Engineer: The target is an AsnC/Lrp ligand binding domain-containing transcription regulator from a Candidatus Lokiarchaeota archaeon: MTVKALIFCKIFHSSTKRVVEQFNQISEIRKVFSLTGDYDILCEVQVENTEMLYKVFSEKIDPIEGIAKTNTHVIMKSWEK

The starting binder is a nanobody: QLQLVESGGGLVQAGGSLRLSCTASGFSTKEGWFRQGPGKEREFVASIILRDGSTYYADSVKGRFTISRDNAKNTLYLQMNSLKSEDTAVYYCATAVIIPLSELSFVSEYYWGKGTRVTVSS

Here is the predicted structure of the unmutated complex.
């Protein structure tokens, strides 16, 4: 059983390339999207459980320079065509 | 409550040194320094991770600036050496905090000080 989450990231302007390159080295980050609007980057993360979500965030993502703000939500359910 | 107060800014000639300090709360996951030059966006300078003491620097300041923390005083420092005119900016102390919003969501965000001005003249 796995947990999927969305991490919305606001990135300081000059830092986007460096941050995305570091995101690409993190295996738990499955997809990275560039966004319009109030956030700049969206990461889809897949982990074993919510404890591991926090661990990956605090140890691998939070230390990355250039991230101004993040907002993390666990995906409860998805509907796909 | 998070209250960040910077000090140590001023006017200095190129090649000179300044040491900035900031009284921090101690509740954060990482602390750092950012700066905003005239007509420019705020940019990252340096950070320190409180859990393990790891430090990170912008390429433009590597080898010239040193971030450090006195945990007994809850004080963050930025030692700035070999200053250049390009270093002229308002320098902001910042602390990042992870805030749970619900059982399944959380936010990480920097909280900022008021800033201290550094002017480097030729």
């Amino acid at each position: 059983m796995t947990v999927k989450a969305l991490i919305f990231c606001k990135i300081f302007h000059s830092s986007t390339k460096r941050v995305v390159e570091q995101f690409n080295q993190i295996s738990e980050i499955r997809k990275v999207f560039s966004l319009t609007g109030d956030y700049d980057i969206l990461c889809e993360v897949q982990v074993e459980n919510t404890e591991m979500l926090y661990k990956v965030f605090s140890e691998k993502i939070d230390p990355i320079e250039g991230i101004a703000k993040t907002n993390t939500h666990v995906i409860m359910k998805s509907w796909e065509k | 409550q998070l209250q960040l107060v910077e000090s140590g800014g001023g006017l200095v000639q190129a090649g000179g040194s300044l040491r900035l300090s900031c009284t921090a709360s101690g509740f954060s996951t990482k602390e750092g320094w950012f700066r905003q030059g005239p007509g420019k966006e705020r940019e990252f300078v340096a950070s320190i991770i409180l859990r393990d003491g790891s430090t990170y620097y912008a390429d433009s300041v590597k080898g010239r600036f040193t971030i450090s923390r006195d945990n007994a005083k809850n004080t963050l420092y930025l030692q700035m050496n070999s200053l250049k005119s390009e270093d002229t900016a308002v320098y902001y102390c910042a602390t990042a905090v992870i805030i749970p919003l619900s059982e399944l969501s959380f936010v990480s965000e920097y909280y900022w000080g008021k800033g201290t001005r550094v002017t480097v003249s030729s």

Where do they meet?

Analyst: Binder residues 104 to 108 run along a target strand, pairing backbones with its Thr70, Thr72 and Val74. Other contacts reach the target's helical Tyr54, Phe57 and Asp62, and its loop residues Phe12, Pro63 and Glu65. Numbering is sequential along each chain, with no antibody scheme. Every structure and outcome here is computed rather than measured.

Engineer: With the starting design as the baseline, is binding up, down or flat after T29N?

Analyst: Flat, as predicted, so the baseline stays. Binder Thr29 hydrogen-bonds to target Asp62, while asparagine finds no lasting partner. That bond appears dispensable here.

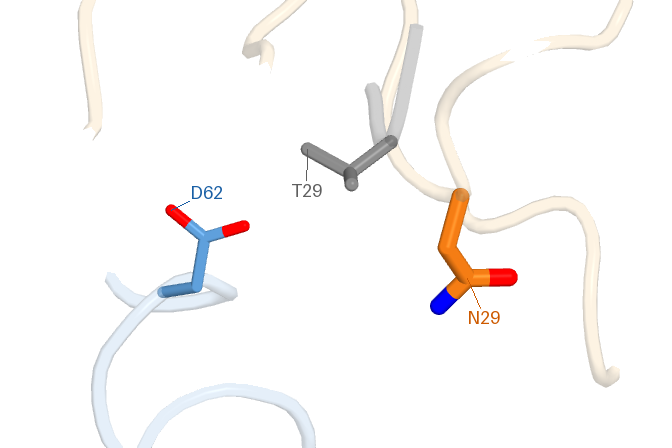
T29N beside target Asp62, with the old side chain gray, the new one orange and target residues blue. The close-ups each come from a single predicted structure, whose polar contacts are dashed; a bond that most other predictions lack is treated as absent in the text.

Engineer: Can I order L101I without worrying about losing binding?

Analyst: Yes, binding is expected to hold steady. Binder Leu101 only grazes target Asn71, and isoleucine makes no consistent contact, so there seems little to lose. Leucine stays.

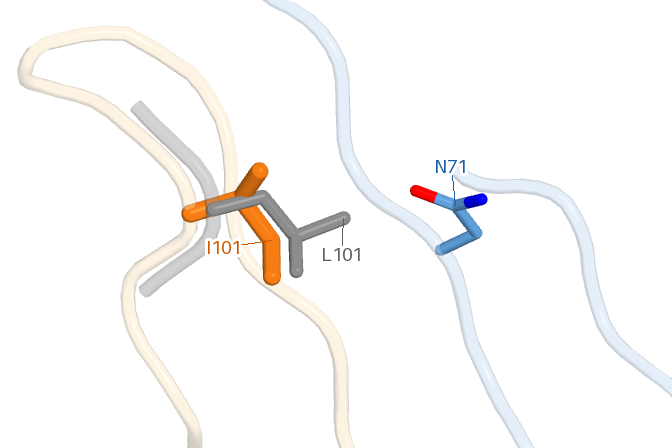
L101I beside target Asn71.

Engineer: Tell me what V107T+Y110F does to affinity.

Analyst: It lowers predicted affinity. Binder Val107 rests against target Asn71, whereas threonine hydrogen-bonds to the backbone of target Thr70. Without its hydroxyl, the binder's ring at 110 shifts from target Ala68 to Phe12. The new contacts may be poor substitutes, but neither change can be blamed alone.

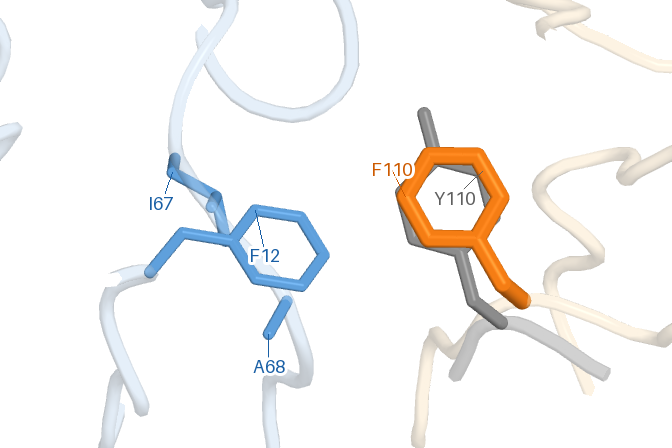
Y110F with target Phe12, Ile67 and Ala68.

Engineer: If we make R51K+Y56I, do we lose affinity?

Analyst: No, modelled affinity is kept, and the baseline stands. Binder Arg51 forms a salt bridge with target Glu59, and binder Tyr56 lies against target Glu65. Their shorter replacements hardly reach those partners, and binder Tyr110 leaves target Ala68. These contacts look peripheral.

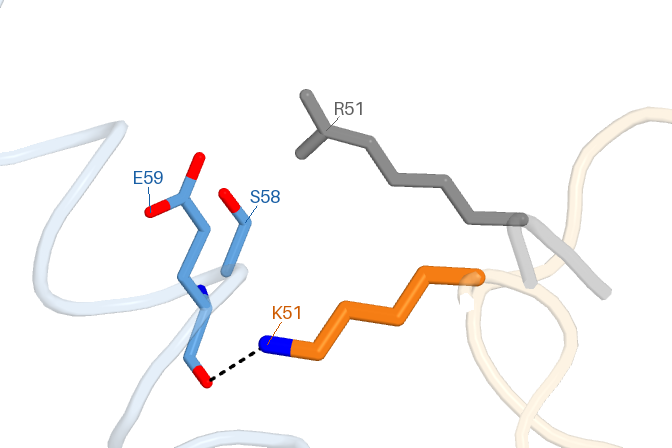
R51K with target Ser58 and Glu59.

Engineer: How does V107H+S108T compare with the baseline?

Analyst: It falls far short in predicted affinity. In the baseline, binder Val107 touches target Asn71, while binder Ser108 sits against target Phe57 and hydrogen-bonds to Asp62 and Thr70. The variant cannot be placed reliably on the target. Added bulk might disturb the strand pairing, but there are no dependable new contacts to show it.

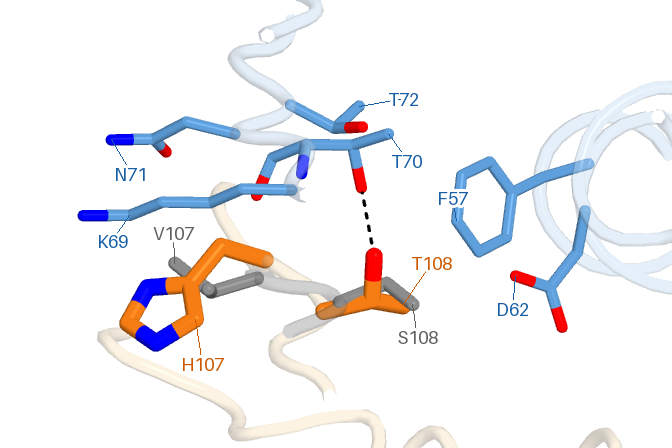
V107H+S108T with target Phe57, Asp62, Thr70 and Asn71.

Engineer: Up, down or flat after K30I+E109Q?

Analyst: Sharply down in the prediction. Binder Lys30 donates a hydrogen bond to the backbone of target Asp62, and binder Glu109 forms a salt bridge with target Lys69. The variant removes both charges and has no trustworthy bound arrangement. Either change could be responsible.

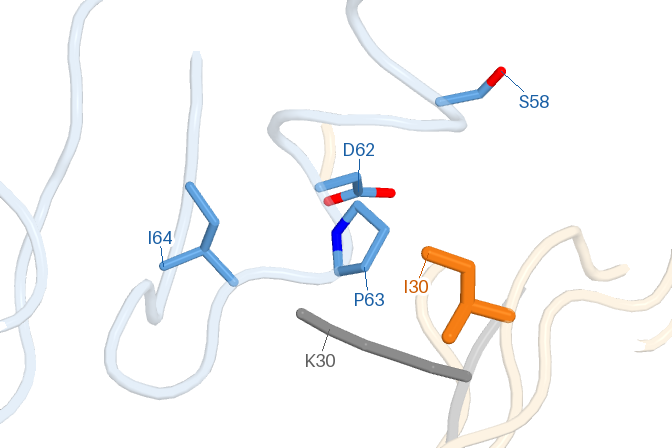
K30I with target Ser58, Asp62, Pro63 and Ile64.

Engineer: Can I order K30Q alone without losing binding?

Analyst: No, binding is predicted to drop steeply, again with no reliable placement. This isolates binder Lys30. Glutamine can donate hydrogen bonds too, so lysine's reach or positive charge probably matters near the backbone of target Asp62.

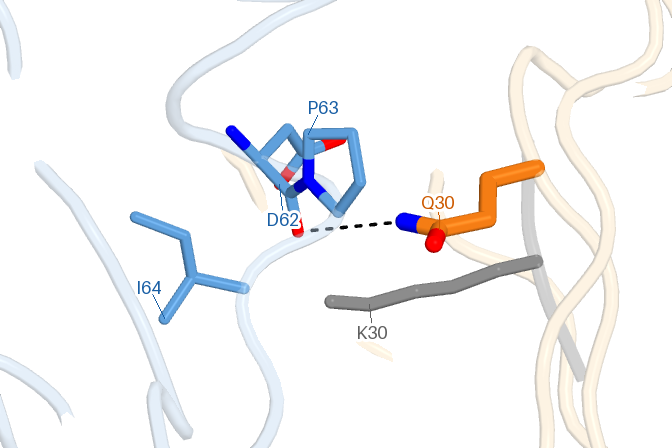
K30Q with target Asp62, Pro63 and Ile64.

Engineer: What does T29S+A96R do to affinity?

Analyst: It raises predicted affinity greatly, and this variant becomes the baseline. Binder Ser29 keeps threonine's hydrogen bond to target Asp62. Binder Ala96 has no stable contact, but arginine reaches target Asp62 and Ile67, forming a salt bridge with the aspartate and hydrogen bonds to the backbone of Ile67 and Ala68. Filling that space plausibly helps, though both changes arrive together.

Elsewhere, target Glu65 gains a salt bridge with binder Lys30 and a hydrogen bond with binder Ser47, while losing binder Tyr56. Binder Phe106 leaves target Tyr54, and binder Ser108 gives up a bond to target Thr70.

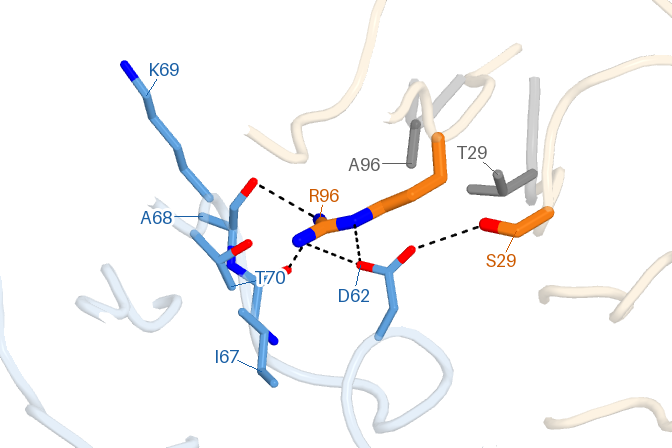
T29S+A96R with target Asp62, Ile67 and Ala68.

Engineer: If we make R51F+R96L, do we lose affinity?

Analyst: Yes, computed affinity falls. Binder Phe51 lies against target Glu59 as arginine does, but offers the acid no complementary charge. Binder Leu96 still touches target Asp62, without arginine's salt bridge or backbone bonds. This variant cannot tell us which loss matters.

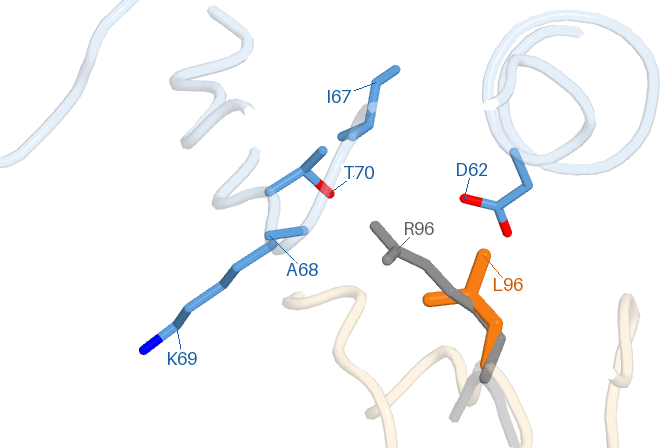
R96L with target Asp62, Ile67 and Ala68.

Engineer: How does I49T+V107R compare with the baseline?

Analyst: It matches closely in predicted affinity and is not carried forward. Binder residue 49 loses its contact with target Pro63, and residue 107 keeps target Asn71 but leaves Lys69. Meanwhile, binder Tyr56 picks up target Arg18 and Glu65, and binder Ser108 regains a bond to target Thr70. Gains and losses may cancel.

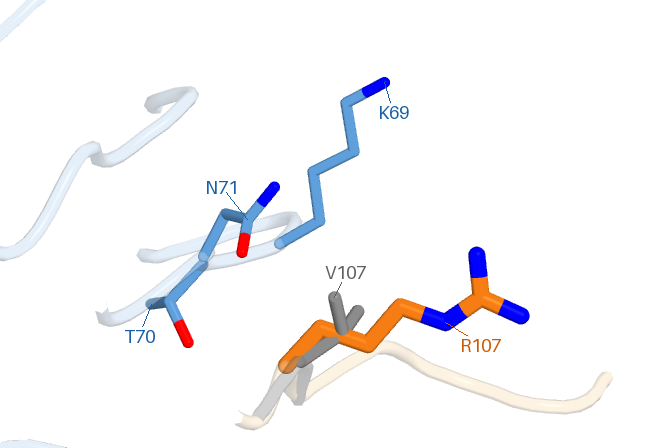
V107R with target Lys69, Thr70 and Asn71.

Engineer: Is binding up, down or flat after S29T+R96L?

Analyst: Flat in the prediction, so the binder keeps Ser29 and Arg96. Threonine preserves the hydrogen bond to target Asp62, and leucine again merely rests on that residue. Binder Glu41 and Tyr110 gain contacts with target His13 and Ala68, respectively.

This variant differs from the start only by leucine at 96, yet matches the much improved baseline. That suggests filling the space matters more than making the salt bridge. It also casts suspicion on R51F in the earlier pair, although those variants differ at 29 too.

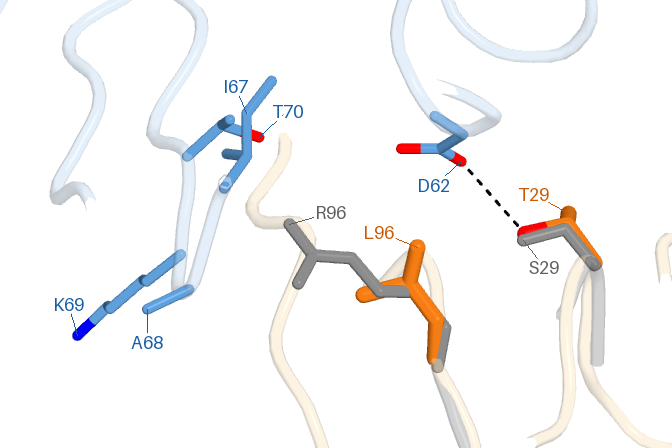
S29T+R96L with target Asp62, Ile67 and Ala68.

Engineer: Can I order S108Y without risking binding?

Analyst: No, expect binding to drop heavily. Tyrosine keeps the backbone pairing with target Thr70 and touches target Phe57 and Asp62, but loses serine's hydrogen bond to Asp62. Binder Arg96 loses its packing against target Asp62 and its bond to Ala68, while binder Ile98 comes off target Phe57. The large ring probably crowds its neighbours.

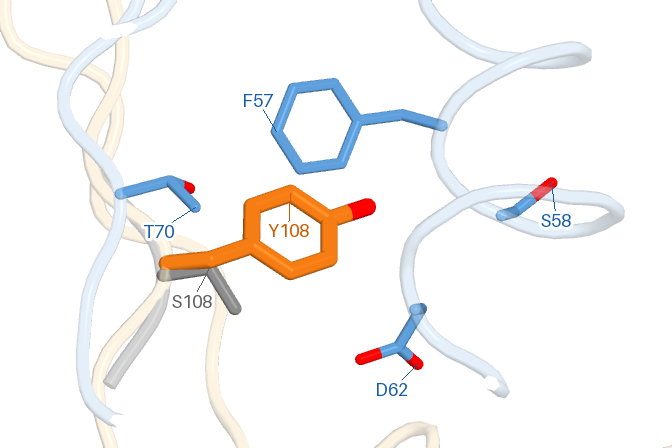
S108Y with target Phe57, Ser58, Asp62 and Thr70.

Engineer: Tell me what S29R+F106L does to affinity.

Analyst: It lowers modelled affinity. Binder Arg29 replaces a hydrogen bond to target Asp62 with a salt bridge, while binder Arg96 stops packing there. Binder Leu106 retains phenylalanine's contacts with target Phe57 and Thr72 and adds Tyr54. The contacts do not readily explain the drop; the arginines may compete, or leucine may fill the space less well.

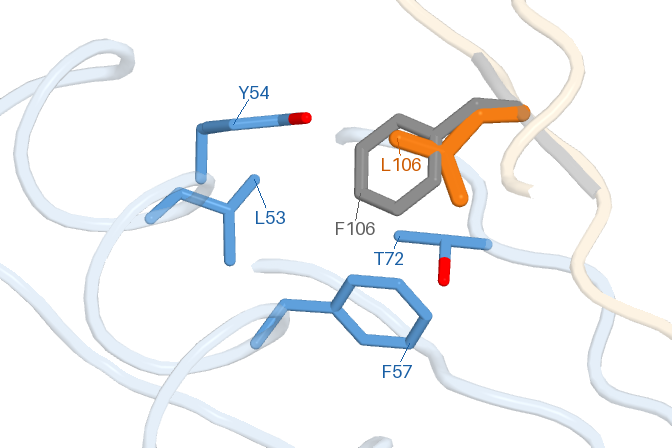
F106L with target Leu53, Tyr54, Phe57 and Thr72.

Engineer: If we make F106D, do we lose affinity?

Analyst: Yes, predicted affinity falls a long way. The backbone bond to target Thr72 survives, but the ring's packing against target Phe57 and Thr72 disappears. Binder Ser105 also trades target His73 for the Thr72 backbone. A short, charged side chain probably suits this hydrophobic patch badly, and backbone pairing does not seem to compensate.

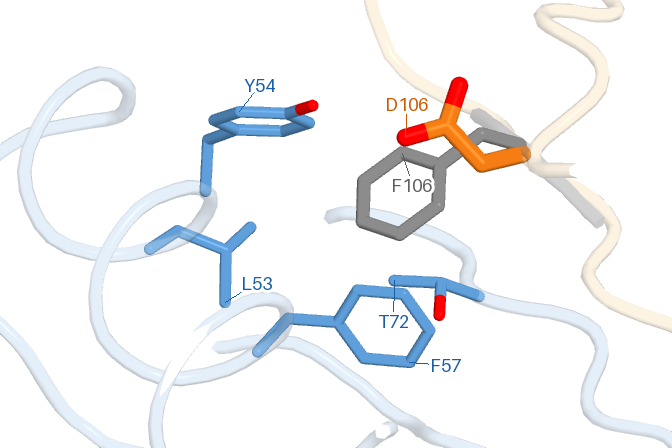
F106D with target Leu53, Tyr54, Phe57 and Thr72.

Engineer: How does S105H+V107R compare with the baseline?

Analyst: It outperforms it in predicted affinity and becomes the new baseline. Binder His105 keeps serine's contact with target His73 and adds a hydrogen bond to Asn71. Binder Arg107 lies on target Asn71, without valine's contact to Lys69. Binder Ser108 gains bonds to target Thr70 and binder Glu41 meets target His13, while binder Ser29 loses its bond to target Asp62 and binder Ile49 leaves target Pro63. The earlier pair containing V107R is neutral, so histidine's longer reach is a plausible cause, but no variant isolates it.

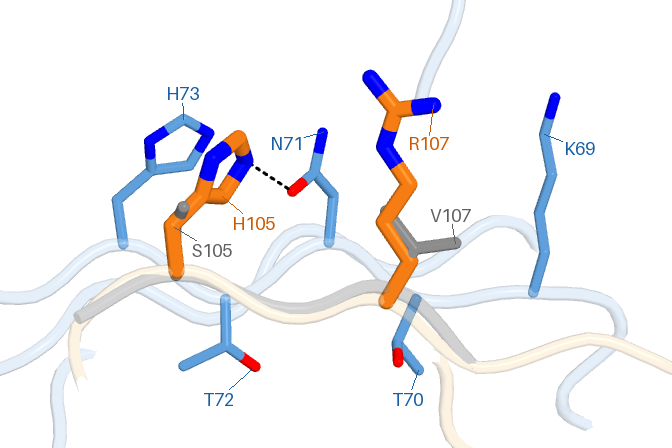
S105H+V107R with target Lys69, Thr70, Asn71 and His73.

Engineer: Up, down or flat after K30L+H105T?

Analyst: Far down, by the prediction. Binder Leu30 touches target Pro63 but cannot supply lysine's hydrogen bond to that backbone or its salt bridge with target Glu65, which also loses binder Ser47. Binder Thr105 only skims target Asn71, Thr72 and His73. Both changes may hurt, and the result agrees with K30Q.

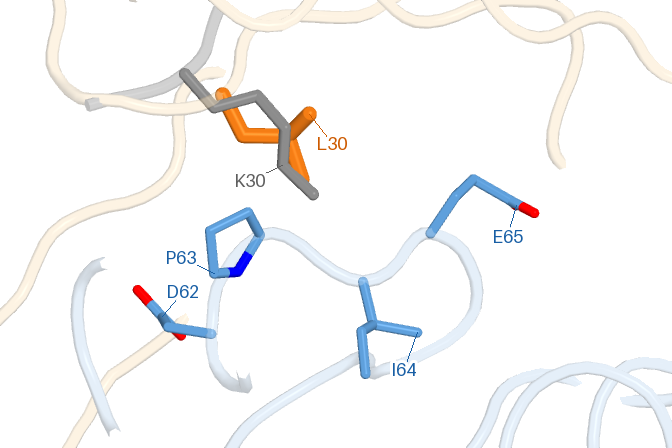
K30L with target Asp62, Pro63 and Glu65.

Engineer: Can I order K30R+I98L without losing binding?

Analyst: No, binding is expected to drop. Binder Arg30 keeps lysine's interactions with target Pro63 and Glu65 and adds packing on the proline. Binder Leu98 retains target Tyr54 and Phe57 but loses Ser58. Binder Ser108 sheds a bond to target Thr70, while binder Arg96 gains packing on target Ile67. Charge and hydrophobicity are conserved, so shape probably matters at one or both positions.

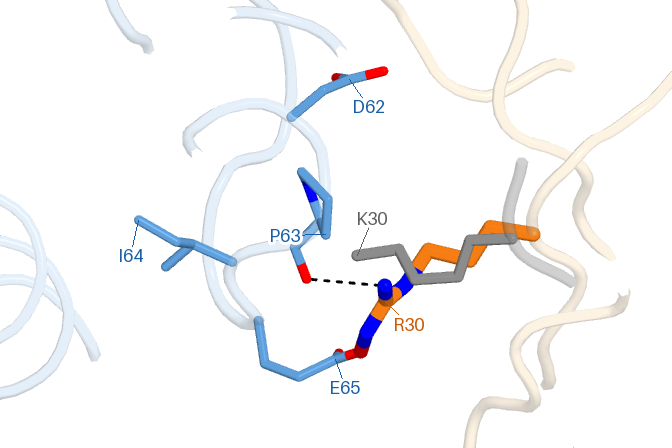
K30R with target Asp62, Pro63 and Glu65.

Engineer: What does S29Y do to affinity?

Analyst: It raises predicted affinity, and the change is kept. In this baseline, binder Ser29 scarcely reaches target Asp62. Tyrosine hydrogen-bonds to both its side chain and its backbone, and lies against it and target Pro63. The ring appears to bridge the gap, adding surface while delivering a hydroxyl.

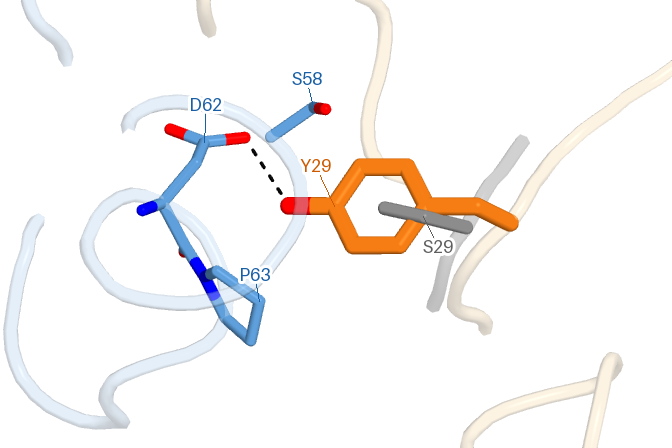
S29Y with target Ser58, Asp62 and Pro63.

Engineer: Which design is best overall?

Analyst: The one carrying T29Y+A96R+S105H+V107R relative to the start. It is predicted to bind far better, with a confidently modelled interface: QLQLVESGGGLVQAGGSLRLSCTASGFSYKEGWFRQGPGKEREFVASIILRDGSTYYADSVKGRFTISRDNAKNTLYLQMNSLKSEDTAVYYCATRVIIPLSELHFRSEYYWGKGTRVTVSS

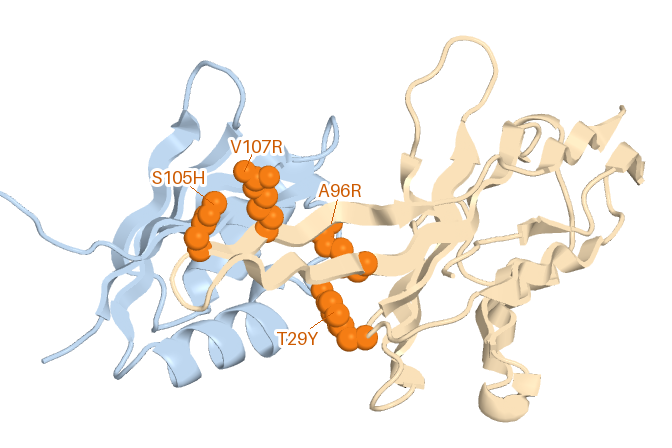
The final complex, with the target pale blue, the binder pale orange and side chains that differ from the start as orange spheres.

Engineer: What does this target want from a binder?

Analyst: The predictions favor a binder strand paired with target Thr70, Thr72 and Val74, carrying a large hydrophobic side chain like phenylalanine at 106 and a small hydrogen-bonding serine at 108. Binder Ile98 helps cover target Tyr54 and Phe57, and binder His105 and Arg107 are favored as a pair beside target Asn71.

Around target Asp62, Pro63 and Glu65, they favor lysine at binder position 30, tyrosine at 29, and something larger than alanine at 96, where arginine and leucine both serve. Binder positions 49, 56 and 101 appear more tolerant. The predictions argue most strongly against a neutral residue at 30, a bulky ring at 108 and an acid at 106.